Mutating a helical minibinder against a methyl-accepting transducer domain

The binder covered a long strip of helical surface on a methyl-accepting transducer domain-containing protein from Enterobacterales. Hydrophobic side chains ran along this strip, with polar and charged groups between and beside them. The 94-residue binder lay against it as two long helices joined by an acidic loop. All structures and binding effects described here were predicted by computation, and none was measured in a laboratory.

Target sequence: MQSGTVQVHEAGRTMQDIVAQVQNVTQLLGQISHATSEQADGLADITRAVAELNAITQKNAALVEESAQVSAMVKHRATRLQDAVTVLG

Starting binder sequence: SSEAEKKAKEIIEEMVSKVEKKIKAQAKAAKKVIKRLEGIKKRLGDDDDDLIKLVPKLIKLALKQIKLLKALNPLLQKDLADEMDKIAEVVKNA

This is the structural model for those sequences.
Amino acid sequence: MQSGTVQVHEAGRTMQDIVAQVQNVTQLLGQISHATSEQADGLADITRAVAELNAITQKNAALVEESAQVSAMVKHRATRLQDAVTVLG
Amino acid sequence: SSEAEKKAKEIIEEMVSKVEKKIKAQAKAAKKVIKRLEGIKKRLGDDDDDLIKLVPKLIKLALKQIKLLKALNPLLQKDLADEMDKIAEVVKNA
């Protein structure tokens, strides 16, 4: 039974894509930063929102990895318990 | 031993619960960013420049993260339940 673990690894790949897309938007925002002073307040607001999304994105990437580690630990412990019961049984 | 098995199960269940709480908190944080971006869009919404076009892209990325985070909790619980069911079947048949 691997569907949950496979789906967590697929989530990891999806998260890598999200990280890349957020980085691309961050780069585009830097290119737009040469915009006129009339857009300065809007740029400041969006820059803050991008920084918040970057922080969230990095924490989510770590959390997906932690989820994969917990899933692997669950499978390892369950396998060990099955082996121990079978030997004693 | 049976006592070590019970303790290991409790630790693993607690680790899963802790990750689920973190997932829920991160989904909530992403929702707050979406609300901020929607507010920015309404304030700036009649401009056609490249700056305002970034807002829909950012909202889409935040929504994608919320969807992914909400899918992770059931998968972790399913993995836990599946492995505990396998152990129960082995014990039942022994």
């Amino acid at each position: 039974m691997q569907s949950g673990t496979v789906q967590v690894h697929e989530a990891g790949r999806t998260m890598q894509d999200i990280v890349a897309q957020v980085q691309n938007v961050t780069q585009l925002l830097g290119q737009i930063s040469h915009a006129t002073s009339e857009q300065a307040d809007g740029l400041a607001d969006i820059t803050r929102a991008v920084a918040e999304l970057n922080a969230i994105t990095q924490k989510n990437a770590a959390l997906v990895e932690e989820s994969a580690q917990v899933s692997a630990m669950v499978k390892h412990r369950a396998t060990r318990l099955q082996d121990a019961v079978t030997v004693l049984g | 031993s049976s006592e070590a098995e019970k303790k290991a199960k409790e630790i693993i269940e607690e680790m899963v619960s802790k990750v689920e709480k973190k997932i829920k908190a991160q989904a909530k944080a992403a929702k707050k960013v979406i609300k901020r971006l929607e507010g920015i869009k309404k304030r700036l919404g009649d401009d056609d420049d490249d700056l305002i076009k970034l807002v829909p892209k950012l909202i889409k990325l935040a929504l994608k993260q919320i969807k992914l985070l909400k899918a992770l909790n059931p998968l972790l619980q399913k993995d836990l339940a599946d492995e505990m069911d396998k152990i129960a079947e082995v014990v039942k048949n022994a």

Each round mutated the current lead, meaning the best design so far, and was judged against it. Every mutation was made in the binder.

Round 1. Ala8→Glu came out ahead in the prediction. Alanine at this position, early in the first helix, had simply rested against target Arg77. Glutamate kept that contact, added a salt bridge to the arginine and reached target Leu81. The gain probably came from offering an opposite charge on a side chain long enough to pack as well. The mutant became the current lead.

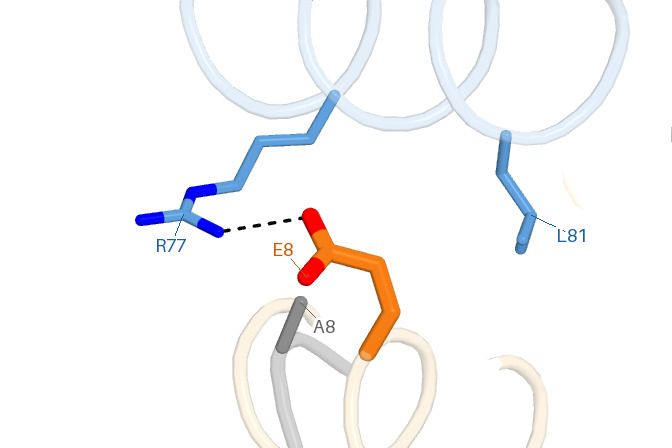
Ala8→Glu beside target Arg77 and Leu81, with the old side chain in gray, the new one in orange and target residues in blue. The close-ups each come from a single predicted structure, whose polar contacts are dashed; the description keeps to bonds found in a majority of the models.

Round 2. Ala29→Gly, Leu54→Phe and Ile87→Arg together gave what was expected to be a weaker binder. Gly29 all but lost contact with target Ile56, and glycine also tends to destabilize helices. Phe54 added target Leu28 to the leucine's partners, Leu29 and Ile32. Arg87 kept target Ala78 and Leu81 but left Gln82, while nearby binder Val91 came off target Val85. No single mutation could be blamed, and none was kept.

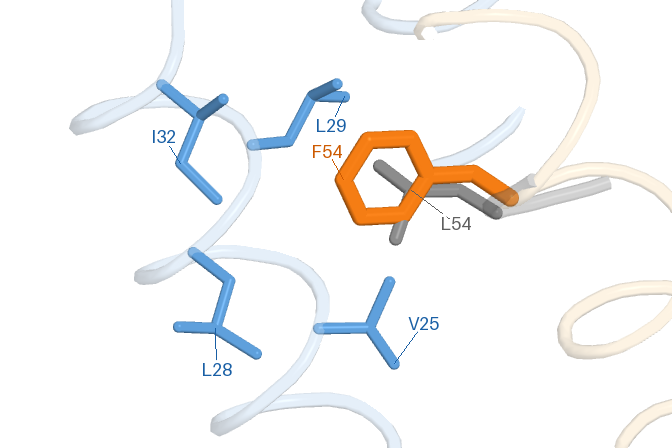
Leu54→Phe with target Val25, Leu28, Leu29 and Ile32.

Round 3. Leu69→Pro fell far behind in the prediction. The leucine had lain against target Asn60 from the middle of the binder's second helix. With proline, no reliable bound arrangement emerged, so new contacts could not be assessed. Proline lacks the amide hydrogen that a helix needs for its backbone hydrogen bonds, and a distorted helix was the likely cause.

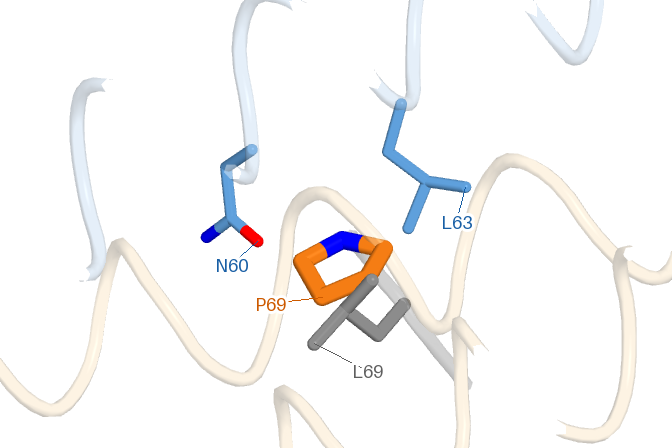
Leu69→Pro with target Asn60 and Leu63.

Round 4. With Glu5→Ile, the design was expected to be a stronger binder. The glutamate, near the binder's N terminus, had touched target Leu81, whereas isoleucine packed against both Leu81 and Val85. A branched hydrocarbon presumably suited these nonpolar residues better than a carboxylate, which is costly to withdraw from water. Ile5 joined Glu8 in the current lead.

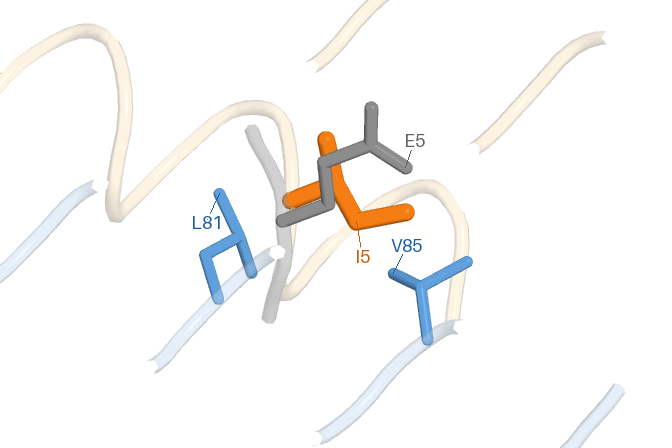
Glu5→Ile with target Leu81 and Val85.

Round 5. The combination of Ile12→Val, Met15→Phe and Val90→Ala came out behind in the prediction. The shorter Val12 held target Val74 and Arg77 but no longer reached Ala78. Phe15 kept target Met73 and lost Arg77, and Ala90 only grazed target Gln82 and Val85. Binder Ile5 also lost its packing. Thinner coverage of this end of the target probably explained the result, though the mutations were not tested separately.

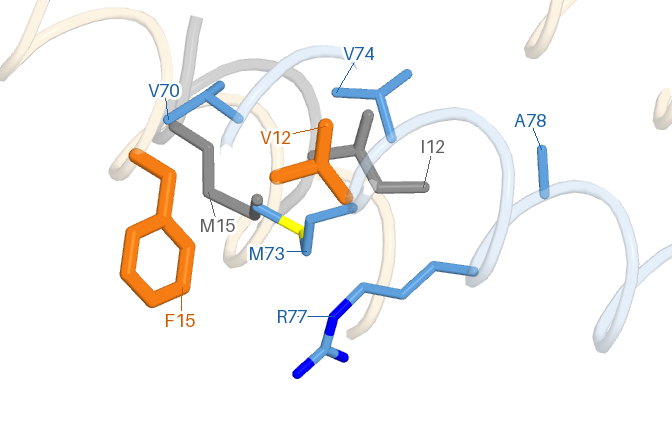
Ile12→Val and Met15→Phe with target Val70, Met73, Val74, Arg77 and Ala78.

Round 6. Leu68→Phe was expected to weaken binding. In the second helix, leucine had fitted against target Ala11, Thr14 and Met15. The aromatic ring exchanged Thr14 for target Val64, and farther away binder Val33 and Leu58 both lost target Leu53. Although other contacts appeared, the pattern suggested that the larger, flat side chain altered how the helices seated. Leucine stayed.

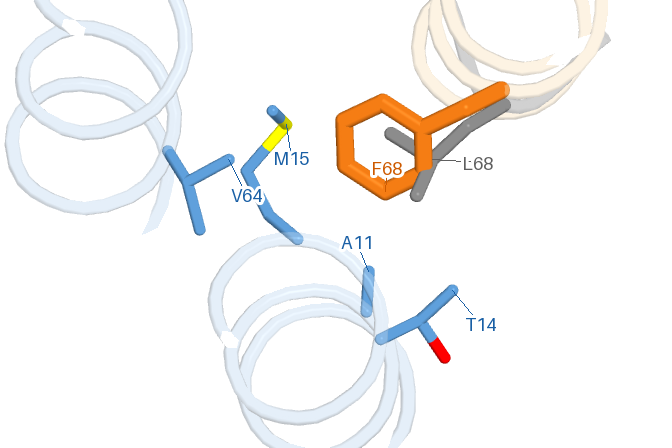
Leu68→Phe with target Ala11, Thr14, Met15 and Val64.

Round 7. Ala29→Phe, Val33→Ile and Lys78→Met, made together, trailed the current lead in the prediction. Despite its size, Phe29 made less contact with target Ile56 than alanine had. Ile33 kept target Glu52 and Ile56 but lost Leu53. Met78 merely brushed target Gly4 and Gln7, where lysine had made no lasting contact. The added bulk at 29 and 33 brought no extra packing, although each mutation's share in the outcome remained unknown.

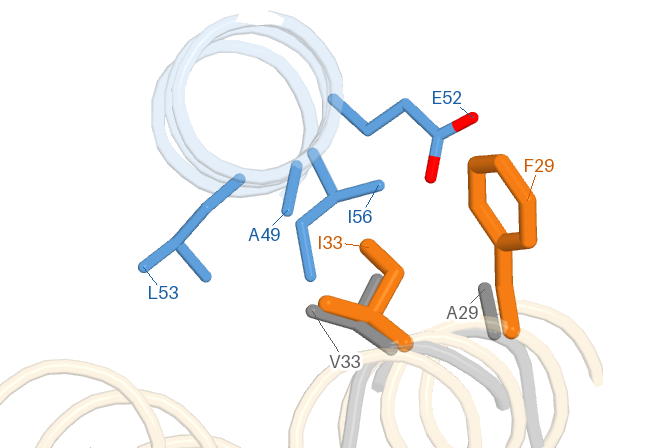
Val33→Ile and Ala29→Phe with target Ala49, Glu52, Leu53 and Ile56.

Round 8. Asp48→Ser, Leu58→Ala and Leu75→Phe produced what was expected to be a much weaker binder. Ser48, in the loop, came only faintly into contact with target Gln39. Leu58 had packed against target Val25, Val50 and Leu53, and alanine gave up most of that hydrophobic contact. Phe75 retained target Gln7 but lost Val8. Shortening Leu58 was the most visible change, but this round could not show that it caused the drop.

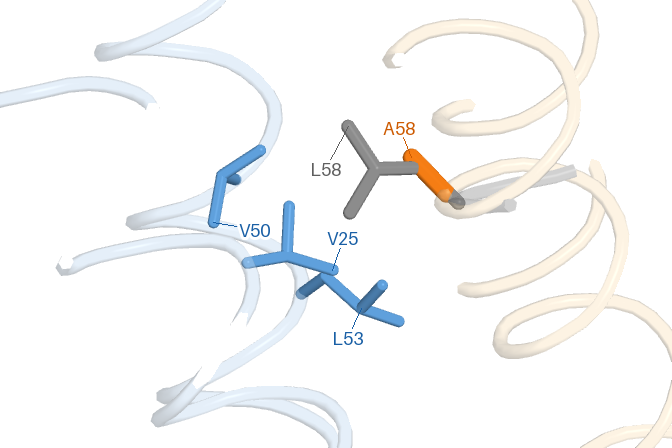
Leu58→Ala with target Val25, Val50 and Leu53.

Round 9. Asp48→Ser on its own also came out far behind in the prediction. Neither side chain made steady contact with the target. Elsewhere, binder Val33 and Leu58 lost target Leu53, while binder Lys64 and Leu72 gained contacts. These shifts did not clearly explain so large an effect, and a role for aspartate in shaping the loop was only a possibility. This mutation alone could, however, have accounted for the previous round's result.

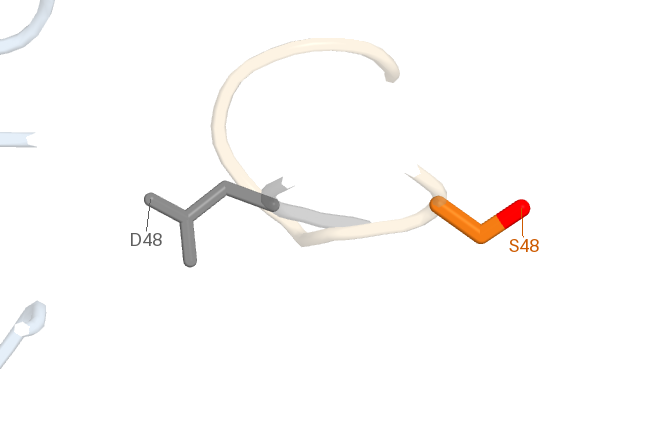
Asp48→Ser, with the old binder laid onto the new pose and no target residue near enough to draw.

Round 10. A design carrying Met15→Ala, Ile40→Thr and Glu83→Gln was expected to bind more weakly. Ala15 gave up methionine's packing on target Met73 and Arg77. Thr40 stayed against target Asp45 but lost the hydrophobic Ile46. Gln83 preserved the glutamate's contacts with target Val74, Lys75 and Ala78, though without a negative charge beside the lysine. Any of these changes could have contributed, and all were dropped.

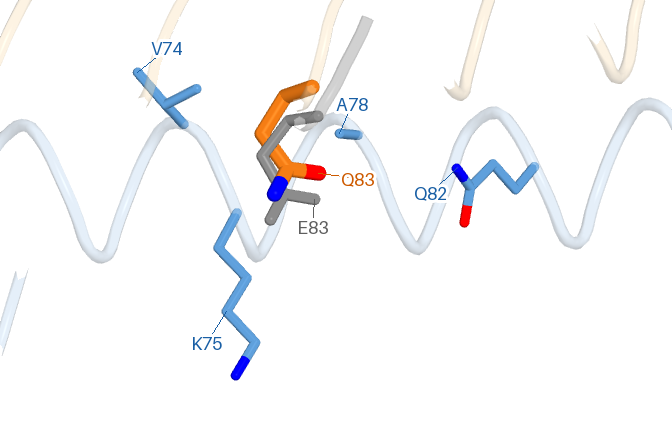
Glu83→Gln with target Val74, Lys75, Ala78 and Gln82.

Round 11. Leu76→His finished about level with the current lead in the prediction. Leucine had rested on target Ser67, while histidine only skimmed target Gln7. Some packing was lost along the first helix, but binder Lys64 gained a salt bridge to target Asp17 and contact with Ile18. The gains and losses may have offset each other. Leucine was retained.

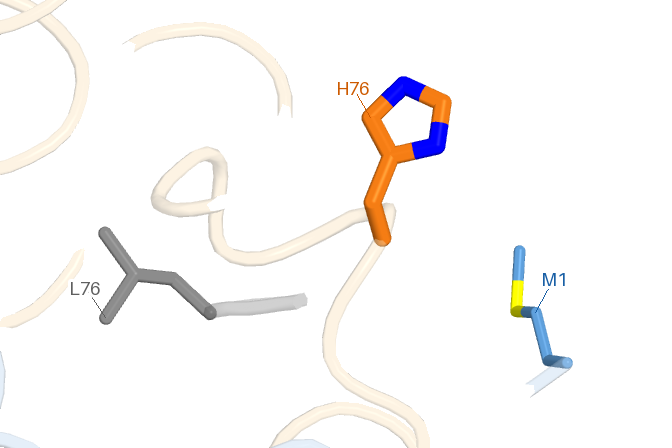
Leu76→His with target Met1, the old binder laid onto the new pose.

Round 12. For Ile23→Glu, the prediction was a weaker binder. Both side chains lay against target Leu63 from the middle of the first helix, so the immediate partner was unchanged. The likely cost was chemical, since a carboxylate now sat against a leucine that could not compensate its charge. Binder Met15 also lost target Arg77, while binder Leu76 gained target Ser71.

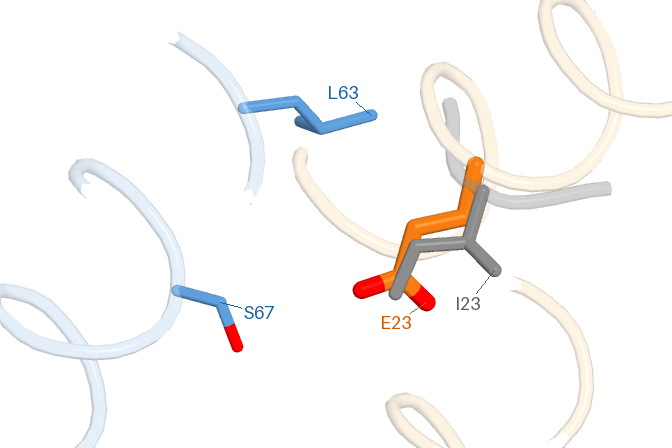
Ile23→Glu with target Leu63 and Ser67.

Round 13. Ile12→Met, Asp79→Asn and Ala94→Ser together came out ahead in the prediction. Met12 covered the same target residues as isoleucine, namely Val74, Arg77 and Ala78. Asn79 kept the contact with target Gly4 and the hydrogen bond to Ser71, but lost the hydrogen bonds to the backbone of Gly4 and Thr5. The terminal Ser94, like alanine, hardly met the target. Binder Ile11 replaced Met15 against target Arg77, and binder Leu72 gained target Ser67. Methionine's flexibility or the removal of a charge at 79 might have helped, but the contacts did not single out a cause. All three mutations entered the current lead.

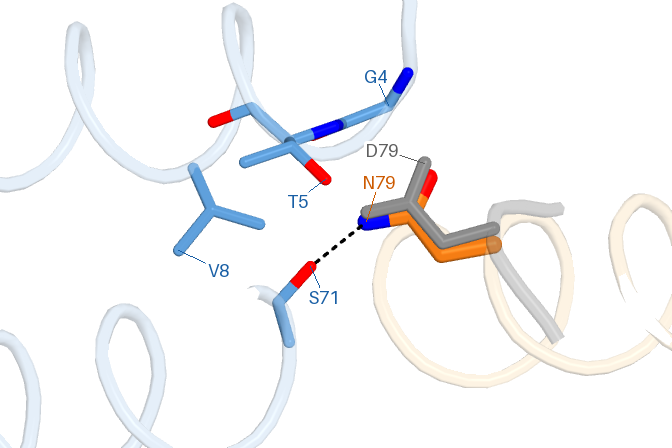
Asp79→Asn with target Gly4, Thr5, Val8 and Ser71.

Round 14. Ala4→Leu left predicted binding essentially unchanged. Leucine reached target Leu81, whereas alanine had made no steady contact. Binder Ile5 and Glu8 already packed on that residue, so another contact at the tip of the helix may have had little to add. The mutation was not kept.

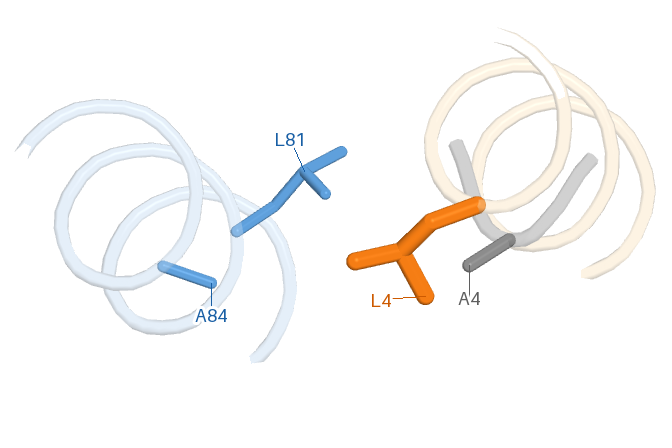
Ala4→Leu with target Leu81 and Ala84.

Round 15. Val16→Thr roughly tied with the current lead in the prediction. These similarly shaped side chains both sat at the margin of the interface, scarcely touching target Val70 and Val74, which probably made the hydroxyl easy to tolerate. New contacts from binder Asp50 to target Ile32 and from binder Asn79 to target Ser71 brought no clear benefit. Valine remained.

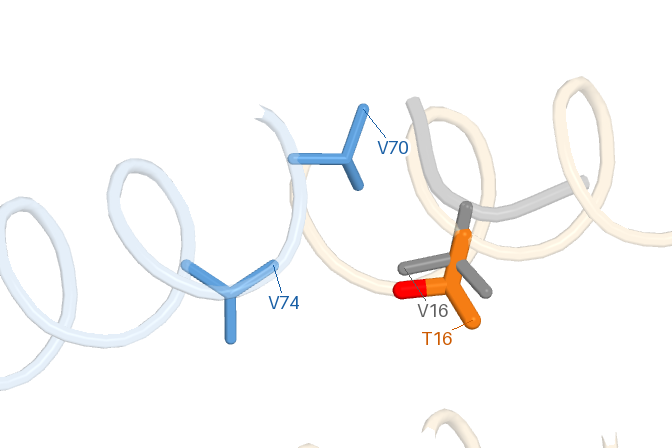
Val16→Thr with target Val70 and Val74.

Round 16. Ile87→Glu came out behind in the prediction. Near the end of the second helix, isoleucine had packed on target Ala78 and Leu81. Glutamate kept only Leu81, and binder Glu83 lost Ala78 too. This nonpolar patch appeared to favor a hydrophobic partner. Arginine at 87 had also been part of a design predicted to be weaker in round 2, although other mutations accompanied it there.

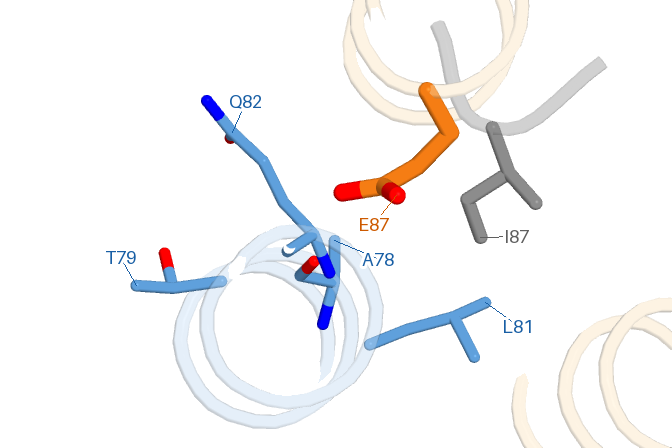
Ile87→Glu with target Ala78, Thr79, Leu81 and Gln82.

Round 17. After Val55→Ala, the design was expected to bind about as well as before. Alanine retained little of valine's contact with target Ile46, but binder Leu58, one helical turn away, now packed on that residue. This compensation may have explained why the smaller side chain was tolerated. The current lead kept valine.

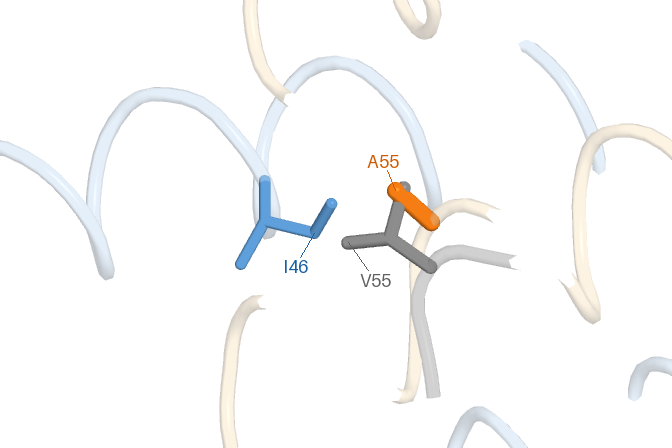
Val55→Ala with target Ile46.

Round 18. Ile40→Val made no appreciable difference in the prediction. Late in the first helix, valine still packed against target Asp45 and Ile46, so the extra carbon of isoleucine seemed dispensable. The distant contact between binder Asn79 and target Gly4 was lost without evident cost. The mutation was not carried forward.

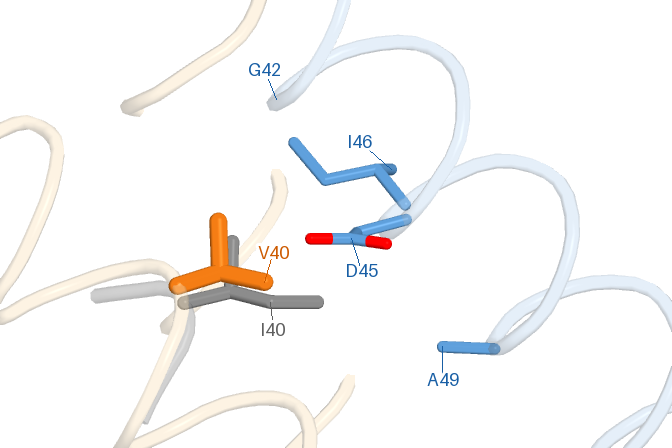
Ile40→Val with target Gly42, Asp45, Ile46 and Ala49.

Round 19. Met12→Asn, Leu37→Ser and Ile40→Val were together expected to yield a weaker binder. Asn12 held only target Val74, losing the methionine's packing on Arg77 and Ala78, and Ser37 largely withdrew from target Ala49. Val40 kept its partners and had been neutral alone. Suspicion therefore fell on the shorter, polar side chains at 12 and 37, whose effects could not be separated.

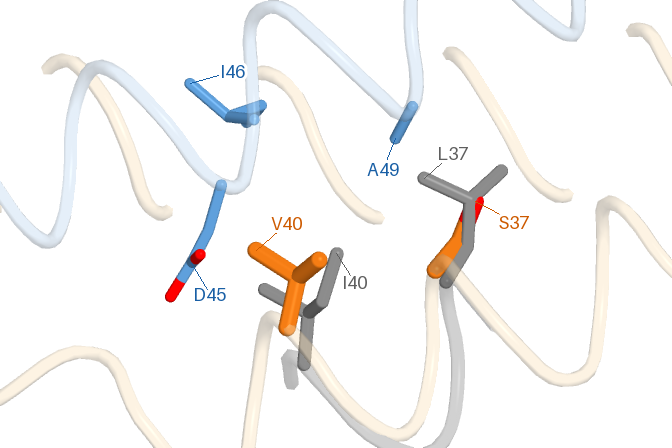
Ile40→Val and Leu37→Ser with target Asp45, Ile46 and Ala49.

The best design overall was the one from round 13, carrying Glu5→Ile, Ala8→Glu, Ile12→Met, Asp79→Asn and Ala94→Ser. It came out far ahead of the starting binder in the prediction, and its interface was modelled with confidence.

Final binder sequence: SSEAIKKEKEIMEEMVSKVEKKIKAQAKAAKKVIKRLEGIKKRLGDDDDDLIKLVPKLIKLALKQIKLLKALNPLLQKNLADEMDKIAEVVKNS

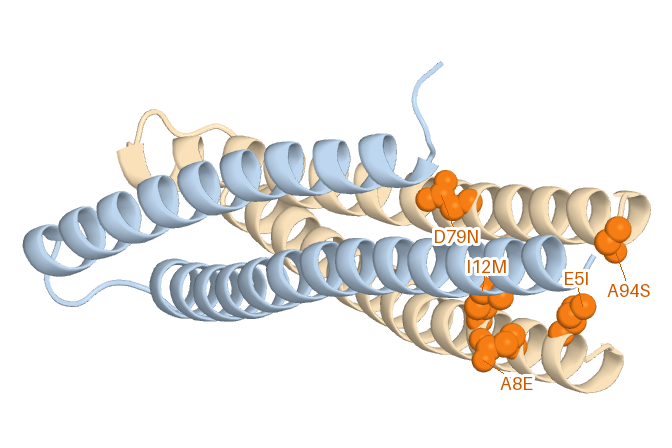
The whole final complex, with the target in pale blue, the binder in pale orange and side chains that differ from the start as orange spheres.

Taken together, the predictions favored aliphatic packing along the whole strip, with charges placed where the target offered a partner. The clearest single gains came from a hydrophobic side chain at binder position 5, against target Leu81 and Val85, and an acidic one at 8, paired with target Arg77. Single mutations also supported binder Ile23 against target Leu63, binder Ile87 against target Ala78 and Leu81, and binder Leu68 against target Ala11, Thr14 and Met15.

Sizeable nonpolar side chains at binder positions 12, 15, 37, 58 and 90 carried more of the modelled packing, though they were only changed in combinations. Polar contacts went untested at several other positions. Binder Gln26 and Gln65 hydrogen-bonded to target Asn60, and binder Lys22, Arg36 and Arg43 formed salt bridges with target Glu66, Glu52 and Asp45, respectively. The binder tolerated leucine at 4, threonine at 16, valine at 40, alanine at 55 and histidine at 76, each without predicted gain.

The predictions disfavored glutamate at binder positions 23 and 87 and phenylalanine at 68. They weighed most heavily against proline at 69, within the second helix, and serine in place of the loop's Asp48, even though that aspartate made no steady contact with the target.